# Changing a nanobody against a bacterial cytoplasmic protein

The starting design was a nanobody (VHH) modelled against a bacterial cytoplasmic protein, with its second and third binding loops, CDR2 and CDR3, resting on the target's N-terminal loop.

Target sequence, possibly one domain of the protein: MDEFPFDPQLLKELVTTPMPYGKYAGHVIADIPEHYLMWMAREGMPKGKLGQLLGLMYEIRLNGLEPLLKPLR

Starting design: EVQLVESGGGLVQPGRSLTLSCAASGFTLGYYVVGWYRQAPGKQRELVAAIFLEQTNYADSVKGRFTISRDNAKNSIYLQMNSLRPEDTALYYCAKNKNIGETTFSRSTVGYWGQGTQVTVSS

Co-folded model of the target and the binder:
């Protein structure tokens, strides 16, 4: 195996995908505040792609990795 | 300056475990794909494991035996190696992609290498 792929589309989707429900419905996932993402993580992230995106966004905020998103906006 | 410093290598018997560490400085780990390569004598460096955010990848030869992890507070990655075999004998290198946000990890995308730590699995 000559390379490992990581899914680059997930980063792009953070800045383009609107939250489909809840307090931040219609906001792109990258704009959801950390405290809300923390609350969601405690309650259990949704299953599927949405949960993947929210979990990734929570990781980015928790670790101060927002500069990863800047070139994608 | 970017530095990657591996440690934790050694001589162990087959079936035993080792944990490798790679301490990074001069950059923030989380911005990049980082991981482990290894090189046995007379062979090219080969992929072992890599991590980016919450995603991990493993070579087929190590799946189920090796686990990569990251500690952002210590700016370090680790490789837990269980059930070691003689064919795992190699110089293990910590490696970092050159560019922020590059999502492929390969010899062509890696820009920085550690000096390596030797793992020898022998009876």
């Amino acid at each position: 195996m000559d390379e490992f792929p990581f899914d680059p589309q997930l980063l792009k989707e953070l800045v383009t995908t609107p939250m489909p429900y809840g307090k931040y419905a219609g906001h792109v996932i990258a704009d959801i505040p950390e405290h809300y993402l923390m609350w969601m993580a405690r309650e259990g992230m949704p299953k599927g792609k949405l949960g993947q995106l929210l979990g990734l966004m929570y990781e980015i905020r928790l670790n101060g990795l927002e500069p990863l998103l800047k070139p994608l906006r | 300056e970017v530095q990657l410093v591996e440690s934790g290598g050694g001589l162990v018997q087959p079936g035993r475990s080792l944990t490798l560490s790679c301490a990074a400085s001069g950059f923030t780990l989380g911005y990049y794909v980082v991981g482990w390569y290894r090189q046995a004598p007379g062979k090219q460096r080969e992929l072992v494991a890599a991590i980016f955010l919450e995603q991990t990848n493993y070579a087929d030869s190590v799946k189920g035996r090796f686990t990569i992890s990251r500690d952002n507070a210590k700016n370090s990655i680790y490789l837990q190696m269980n059930s070691l075999r003689p064919e795992d004998t190699a110089l293990y290198y910590c490696a970092k992609n050159k560019n922020i946000g590059e999502t492929t990890f390969s010899r062509s995308t890696v820009g920085y290498w550690g000096q390596g730590t030797q793992v020898t699995v022998s009876s």

None of these binders was made or assayed, and all structures and outcomes were computed. Numbering runs sequentially along each chain and follows no antibody scheme.

The binder's V33, A50, F52, Q55, N57 and T103 gathered around target F6, while its L47, A50, N57 and F105 met target F4. Hydrogen bonds ran from binder F105, N57, T103 and Q55 to the backbone of target F4, P5, F6 and D7, respectively. Each mutant carried one change to the best design so far, the incumbent, and was compared with it.

## 1. T103G

In CDR3, T103 lay against target F6 and P8 and shared a backbone hydrogen bond with F6. With glycine there, the mutant ranked level with the incumbent and was not kept. The side-chain packing disappeared, but the hydrogen bond survived, and binder F105 now reached target F6, which may have compensated.

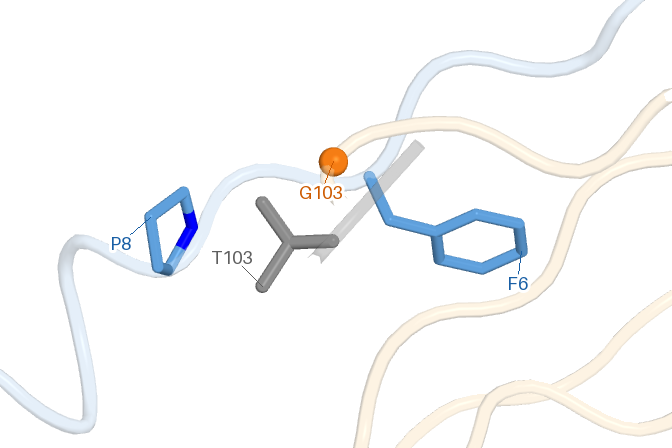
T103G beside target F6 and P8, with the old side chain gray, the new residue orange and the target's residues blue. Dashes in these pictures mark polar contacts in a single prediction; the text counts only contacts that most of the models share.

## 2. Y58M

Y58 in CDR2 only grazed target F4. Changing it to methionine had a neutral predicted effect, so the incumbent stayed. M58 was just as peripheral, which suggested that the tyrosine ring contributed little. Elsewhere, binder L53 gained contact with target L11.

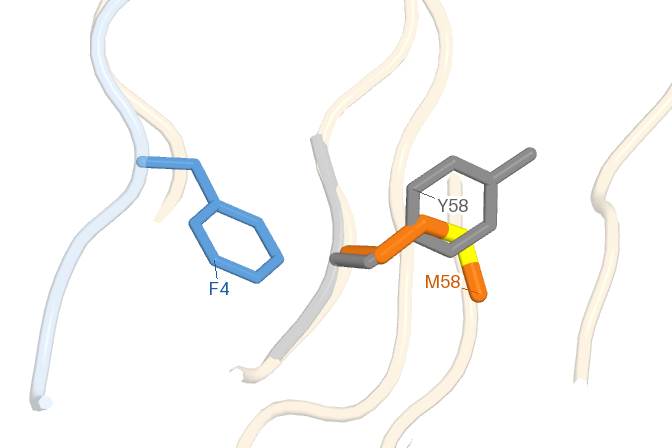
Y58M near target F4, with the old binder laid onto the new pose.

## 3. G101Y

G101 in CDR3, which brushed target L68, was replaced by tyrosine. The mutant scored about the same as the incumbent and was set aside. The ring made only glancing contact with target P71, probably burying too little surface to matter.

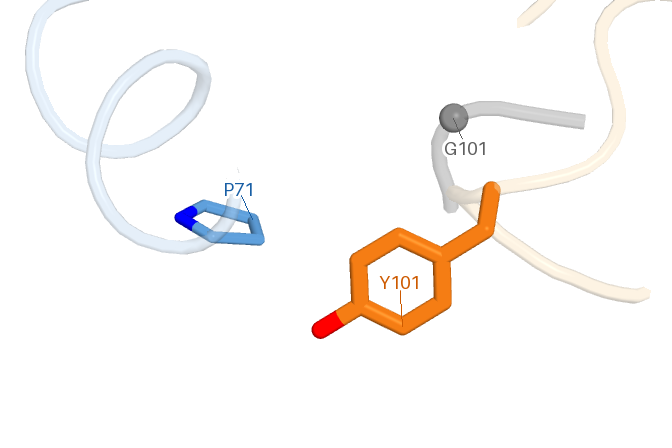
G101Y near target P71, with the old binder laid onto the new pose.

## 4. Y31F

Y31 in CDR1 had no consistent contact with the target, and phenylalanine removed its hydroxyl. The ranking was essentially unchanged, and the incumbent remained. F31 settled against target G55, L56 and E59, a helical patch. The contacts did not explain why this added packing brought no benefit.

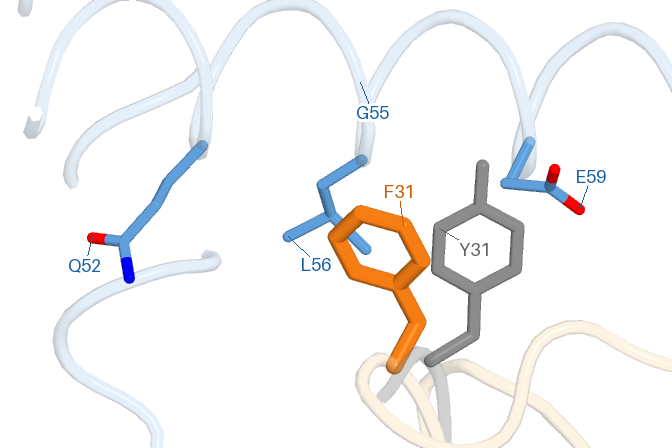
Y31F with target Q52, G55, L56 and E59, the old binder overlaid on the new pose.

## 5. I51S

I51 in CDR2 made marginal contact with target F6. With a small, polar serine in its place, the mutant scored on a par with the incumbent and was not adopted. S51 was equally marginal, so the interface probably depended little on this side chain.

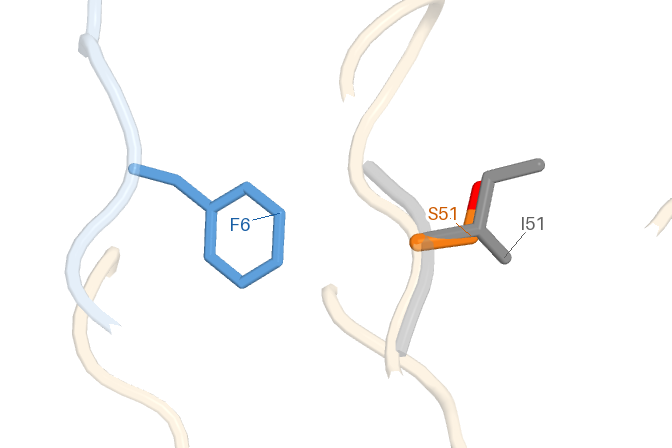
I51S near target F6, with the old binder laid onto the new pose.

## 6. Y31Q

Binder Y31, still without a steady partner on the target, was changed to glutamine. The predicted effect was positive, and this mutant became the incumbent. Q31 hydrogen-bonded to the backbone of target G64 and lay against target L65 and P67. Binder L53 also gained contact with target L11, and binder I100 with target P67. Glutamine's flexible amide can pair with exposed backbone as phenylalanine's ring cannot, a plausible reason for the difference between the two changes.

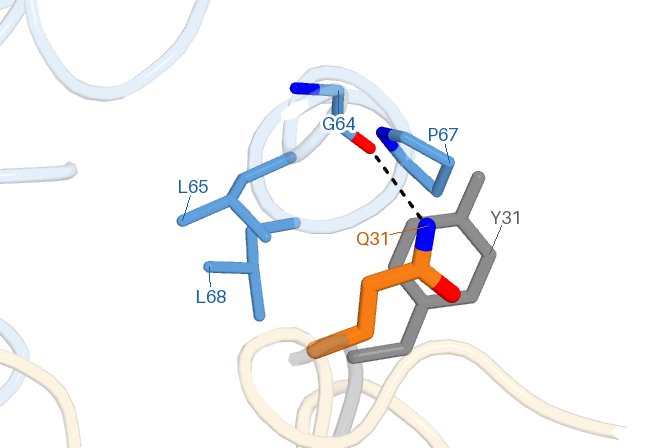
Y31Q with target G64, L65, P67 and L68.

## 7. G30V

G30 in CDR1 lightly touched target L65 and L68. The valine mutant ranked lower than the incumbent and was dropped. V30 pressed against target N63 and L65, but contacts vanished between binder Q31 and target P67, binder N72 and target N63, and binder T103 and target P8. A branched side chain may have crowded or stiffened the loop, unseating other parts of the binder.

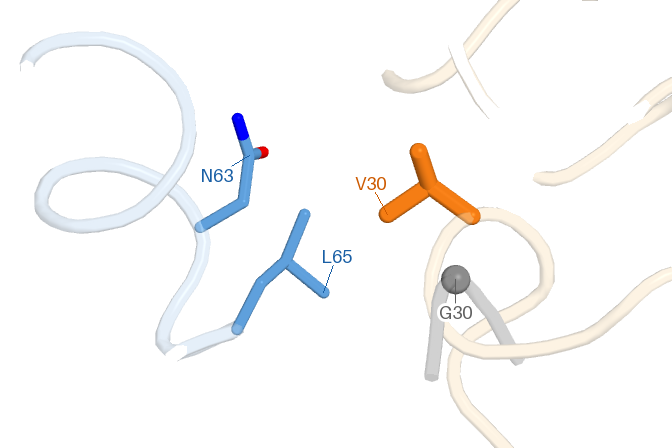
G30V beside target N63 and L65.

## 8. L53W

L53 in CDR2, which rested on target L11, became tryptophan. This mutant scored far below the incumbent, and leucine stayed. No reliable pose emerged, so there were no new contacts to interpret. One possibility was that the broad, rigid indole could not fit a space that suited leucine.

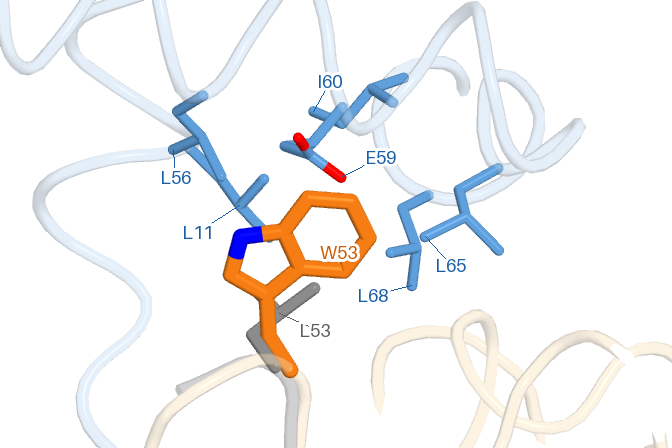
L53W laid onto the earlier design's pose, among target L11, L56, E59, I60, L65 and L68.

## 9. F105M

F105 in CDR3 both packed against target F4 and shared a backbone hydrogen bond with it. Methionine had a negative predicted effect and was not kept. The hydrogen bond persisted, but the packing was lost, as was that of binder T103 on target F6. A flexible hydrophobic chain was apparently a poor substitute for a flat ring.

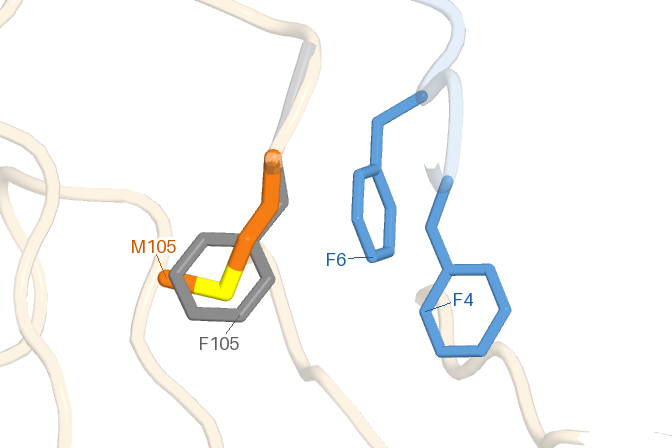
F105M beside target F4 and F6.

## 10. Q55K

Q55 in CDR2 lay along target F6 and D7 and hydrogen-bonded to the D7 backbone. With lysine there, the mutant ranked lower, leaving the incumbent in place. K55 retained only the F6 contact, and binder Q31 lost its bond to target G64. Lysine formed no salt bridge with the acidic D7, and glutamine's amide was probably the better partner for the backbone.

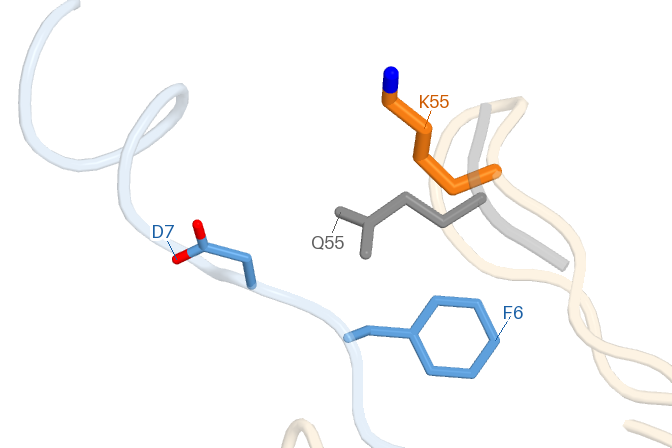
Q55K beside target F6 and D7.

## 11. V33L

V33 in CDR1, part of the cluster around target F6, was lengthened to leucine. The mutant scored below the incumbent and was discarded. L33 still met F6, but binder T103, T104 and F105 lost their packing on target F6, E3 and F4, respectively. The added bulk likely disturbed the fit between CDR3 and the target's loop.

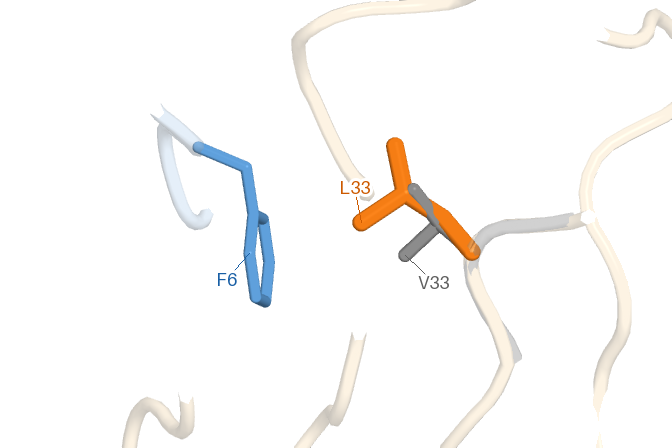
V33L beside target F6.

## 12. F105S

Serine replaced binder F105, removing the ring that lay on target F4. The predicted effect was negative, and the incumbent stood. S105 kept only the backbone bond to F4. Binder Q31 left target G64, L65 and P67 to touch and hydrogen-bond with target N63, while binder F52 gained target L65. As with methionine, loss of the ring was a likely cause, although the rearrangement may have contributed.

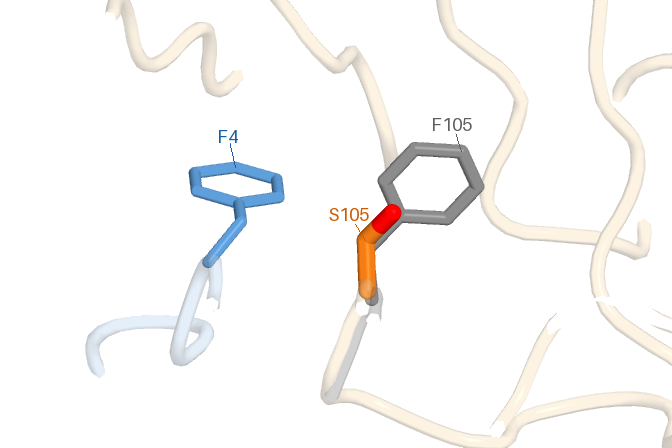
F105S near target F4, with the old binder laid onto the new pose.

## 13. L53H

Binder L53, in contact with target L11, was changed to histidine. The mutant ranked far lower than the incumbent and was dropped. As with tryptophan, the binder could not be placed with confidence. Histidine is much smaller than tryptophan, so bulk alone seemed an incomplete explanation. Both have flat rings with polar nitrogen, and the site may have needed leucine's nonpolar, aliphatic shape.

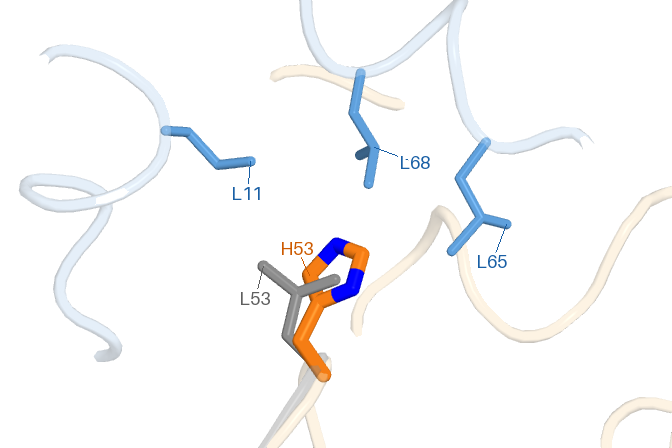
L53H laid onto the earlier design's pose, with target L11, L65 and L68.

## 14. G30I

Binder G30, which skimmed target L65 and L68, became isoleucine. The predicted effect was strongly negative, so glycine stayed. Like valine, I30 leaned on target N63 and L65. Binder Q31 lost both its bond to target G64 and its contact with target P67, and binder F52 came off target L68. The larger side chain carried the larger penalty, consistent with crowding.

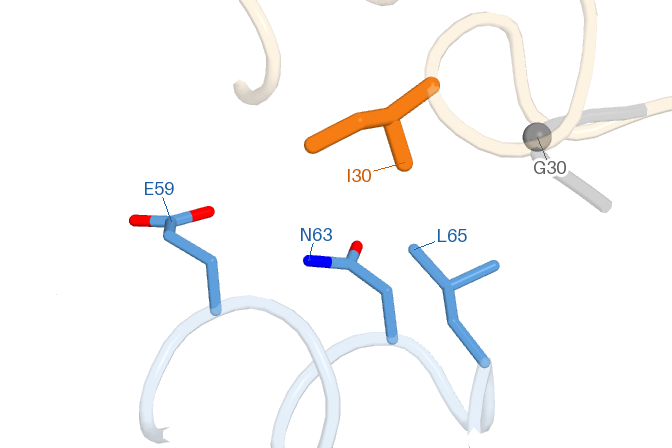
G30I with target E59, N63 and L65.

## 15. F105H

Histidine took the place of binder F105, the packing and backbone partner of target F4. This mutant scored about level with the incumbent and was not carried forward. H105 kept the backbone bond and lost the packing, just as methionine and serine had, so those contacts did not explain the difference. Its flat ring may have preserved the local shape of CDR3.

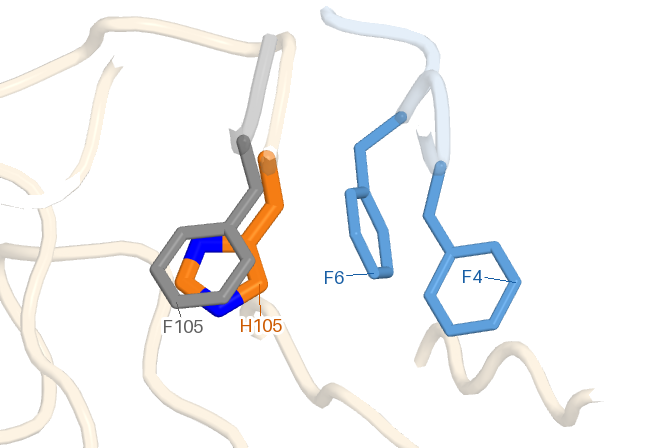
F105H beside target F4 and F6.

## 16. T28K

T28 in CDR1 made faint contact with target N63, G64 and L65. The lysine mutant ranked higher and became the incumbent, now carrying Y31Q and T28K. K28 packed against target G64. No salt bridge appeared, so the gain may have owed more to lysine's reach than to its charge.

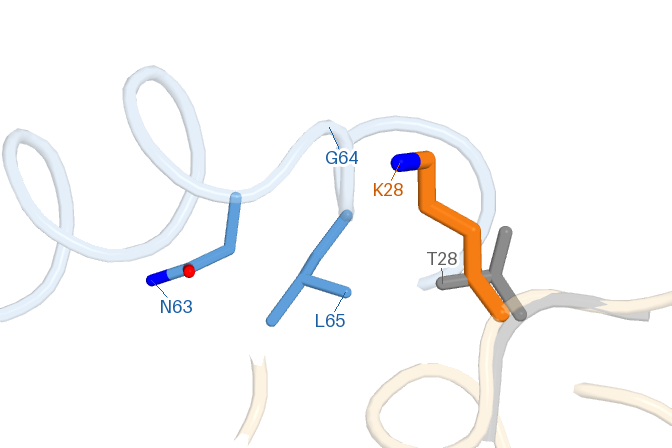
T28K with target N63, G64 and L65.

## 17. I100G

I100 in CDR3 sat against target P67 and L68. With glycine there, the mutant scored below the incumbent and was set aside. G100 had no steady contact. Binder K28 and Q31 both let go of target G64, with K28 bonding to the backbone of target N63 instead, and binder E54 came near the like-charged target E59. Removing a hydrophobic support probably loosened this side of the interface.

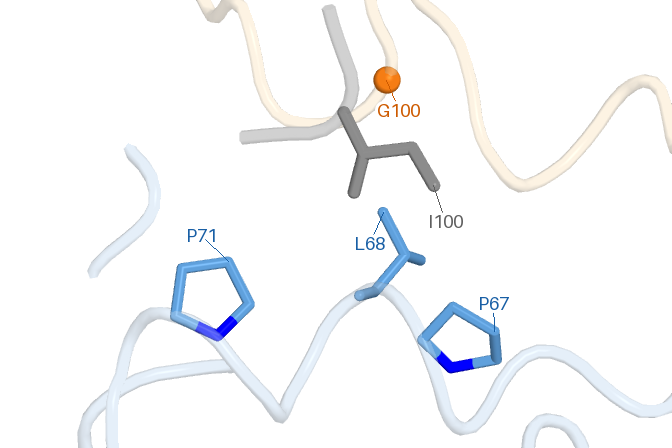
I100G with target P67, L68 and P71.

## 18. Y58G

Binder Y58, at the fringe of target F4, was reduced to glycine. The predicted effect was neutral, and tyrosine was retained. G58 still grazed F4. Together with the methionine mutant, this suggested that the side chain here mattered little to predicted binding.

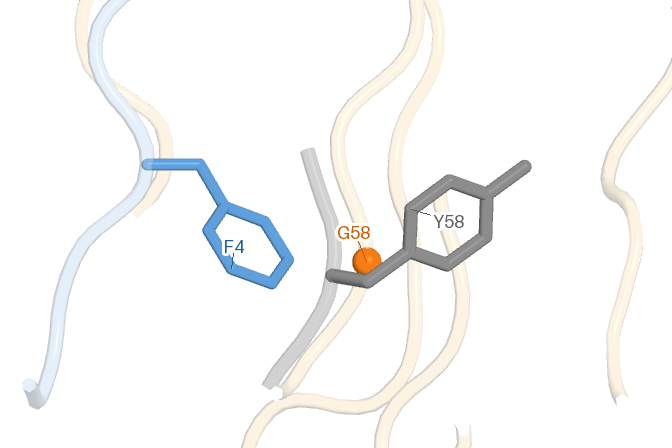
Y58G near target F4, with the old binder laid onto the new pose.

## 19. A50M

A50 in CDR2, which touched target F4 and F6, was enlarged to methionine. The mutant scored above the incumbent and replaced it. M50 packed against F4 alone, and the pose shifted. Binder K28 left target G64 for a hydrogen bond to the backbone of target L62. Binder Q31 left target G64 and L65 to lie against target N63 and bond to its backbone. Methionine may have filled the space beside F4 more fully, but that effect could not be separated from the reseating of CDR1.

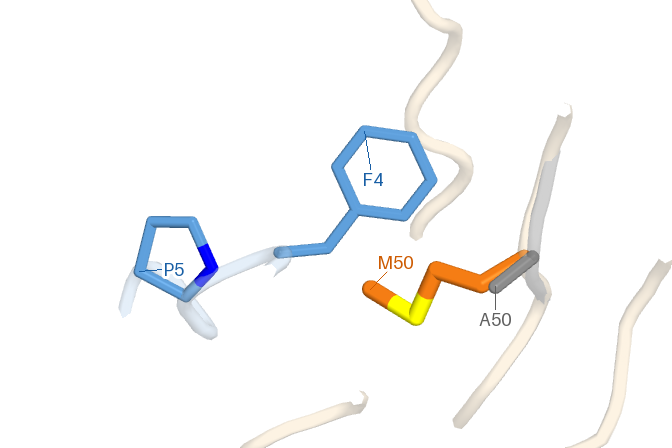
A50M with target F4 and P5, the old binder overlaid on the new pose.

## The resulting design

The best design carried T28K, Y31Q and A50M. It ranked far higher than the start, and its interface was predicted with moderate confidence.

Final design: EVQLVESGGGLVQPGRSLTLSCAASGFKLGQYVVGWYRQAPGKQRELVAMIFLEQTNYADSVKGRFTISRDNAKNSIYLQMNSLRPEDTALYYCAKNKNIGETTFSRSTVGYWGQGTQVTVSS

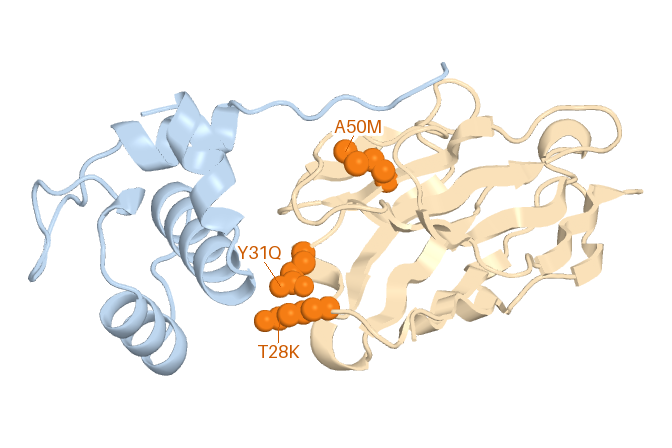
The whole final complex, with the target pale blue, the binder pale orange and the side chains that differ from the start as orange spheres.

## What this target wants from a binder

The predictions favored a binder that held two regions of the target. At the N-terminal loop, binder L47, M50, N57 and F105 packed around target F4, and binder F52, L53, Q55 and T103 around target F6. Binder Q55, N57 and F105 also hydrogen-bonded to the loop's backbone. The preferred binder side chains were methionine over alanine at 50, valine over leucine at 33, glutamine over lysine at 55, and a flat ring, phenylalanine or histidine, at 105.

The second region was the largely helical stretch from target L56 to L68. Binder L53 lay among target L56, E59, I60 and L65 in the final model, and the predictions strongly favored leucine there. They also favored isoleucine over glycine at binder position 100. In CDR1 they favored long polar side chains that could reach the target's backbone, lysine at 28 and glutamine at 31, with glycine kept at 30.

The binder changes most to avoid, by these predictions, were tryptophan or histidine at 53 and branched side chains at 30, especially isoleucine. The changes tried at 51, 58, 101 and 103 made little difference. Added bulk could be accommodated at 50, whereas at 30 and 33 the predictions favored small residues that left the surrounding contacts intact.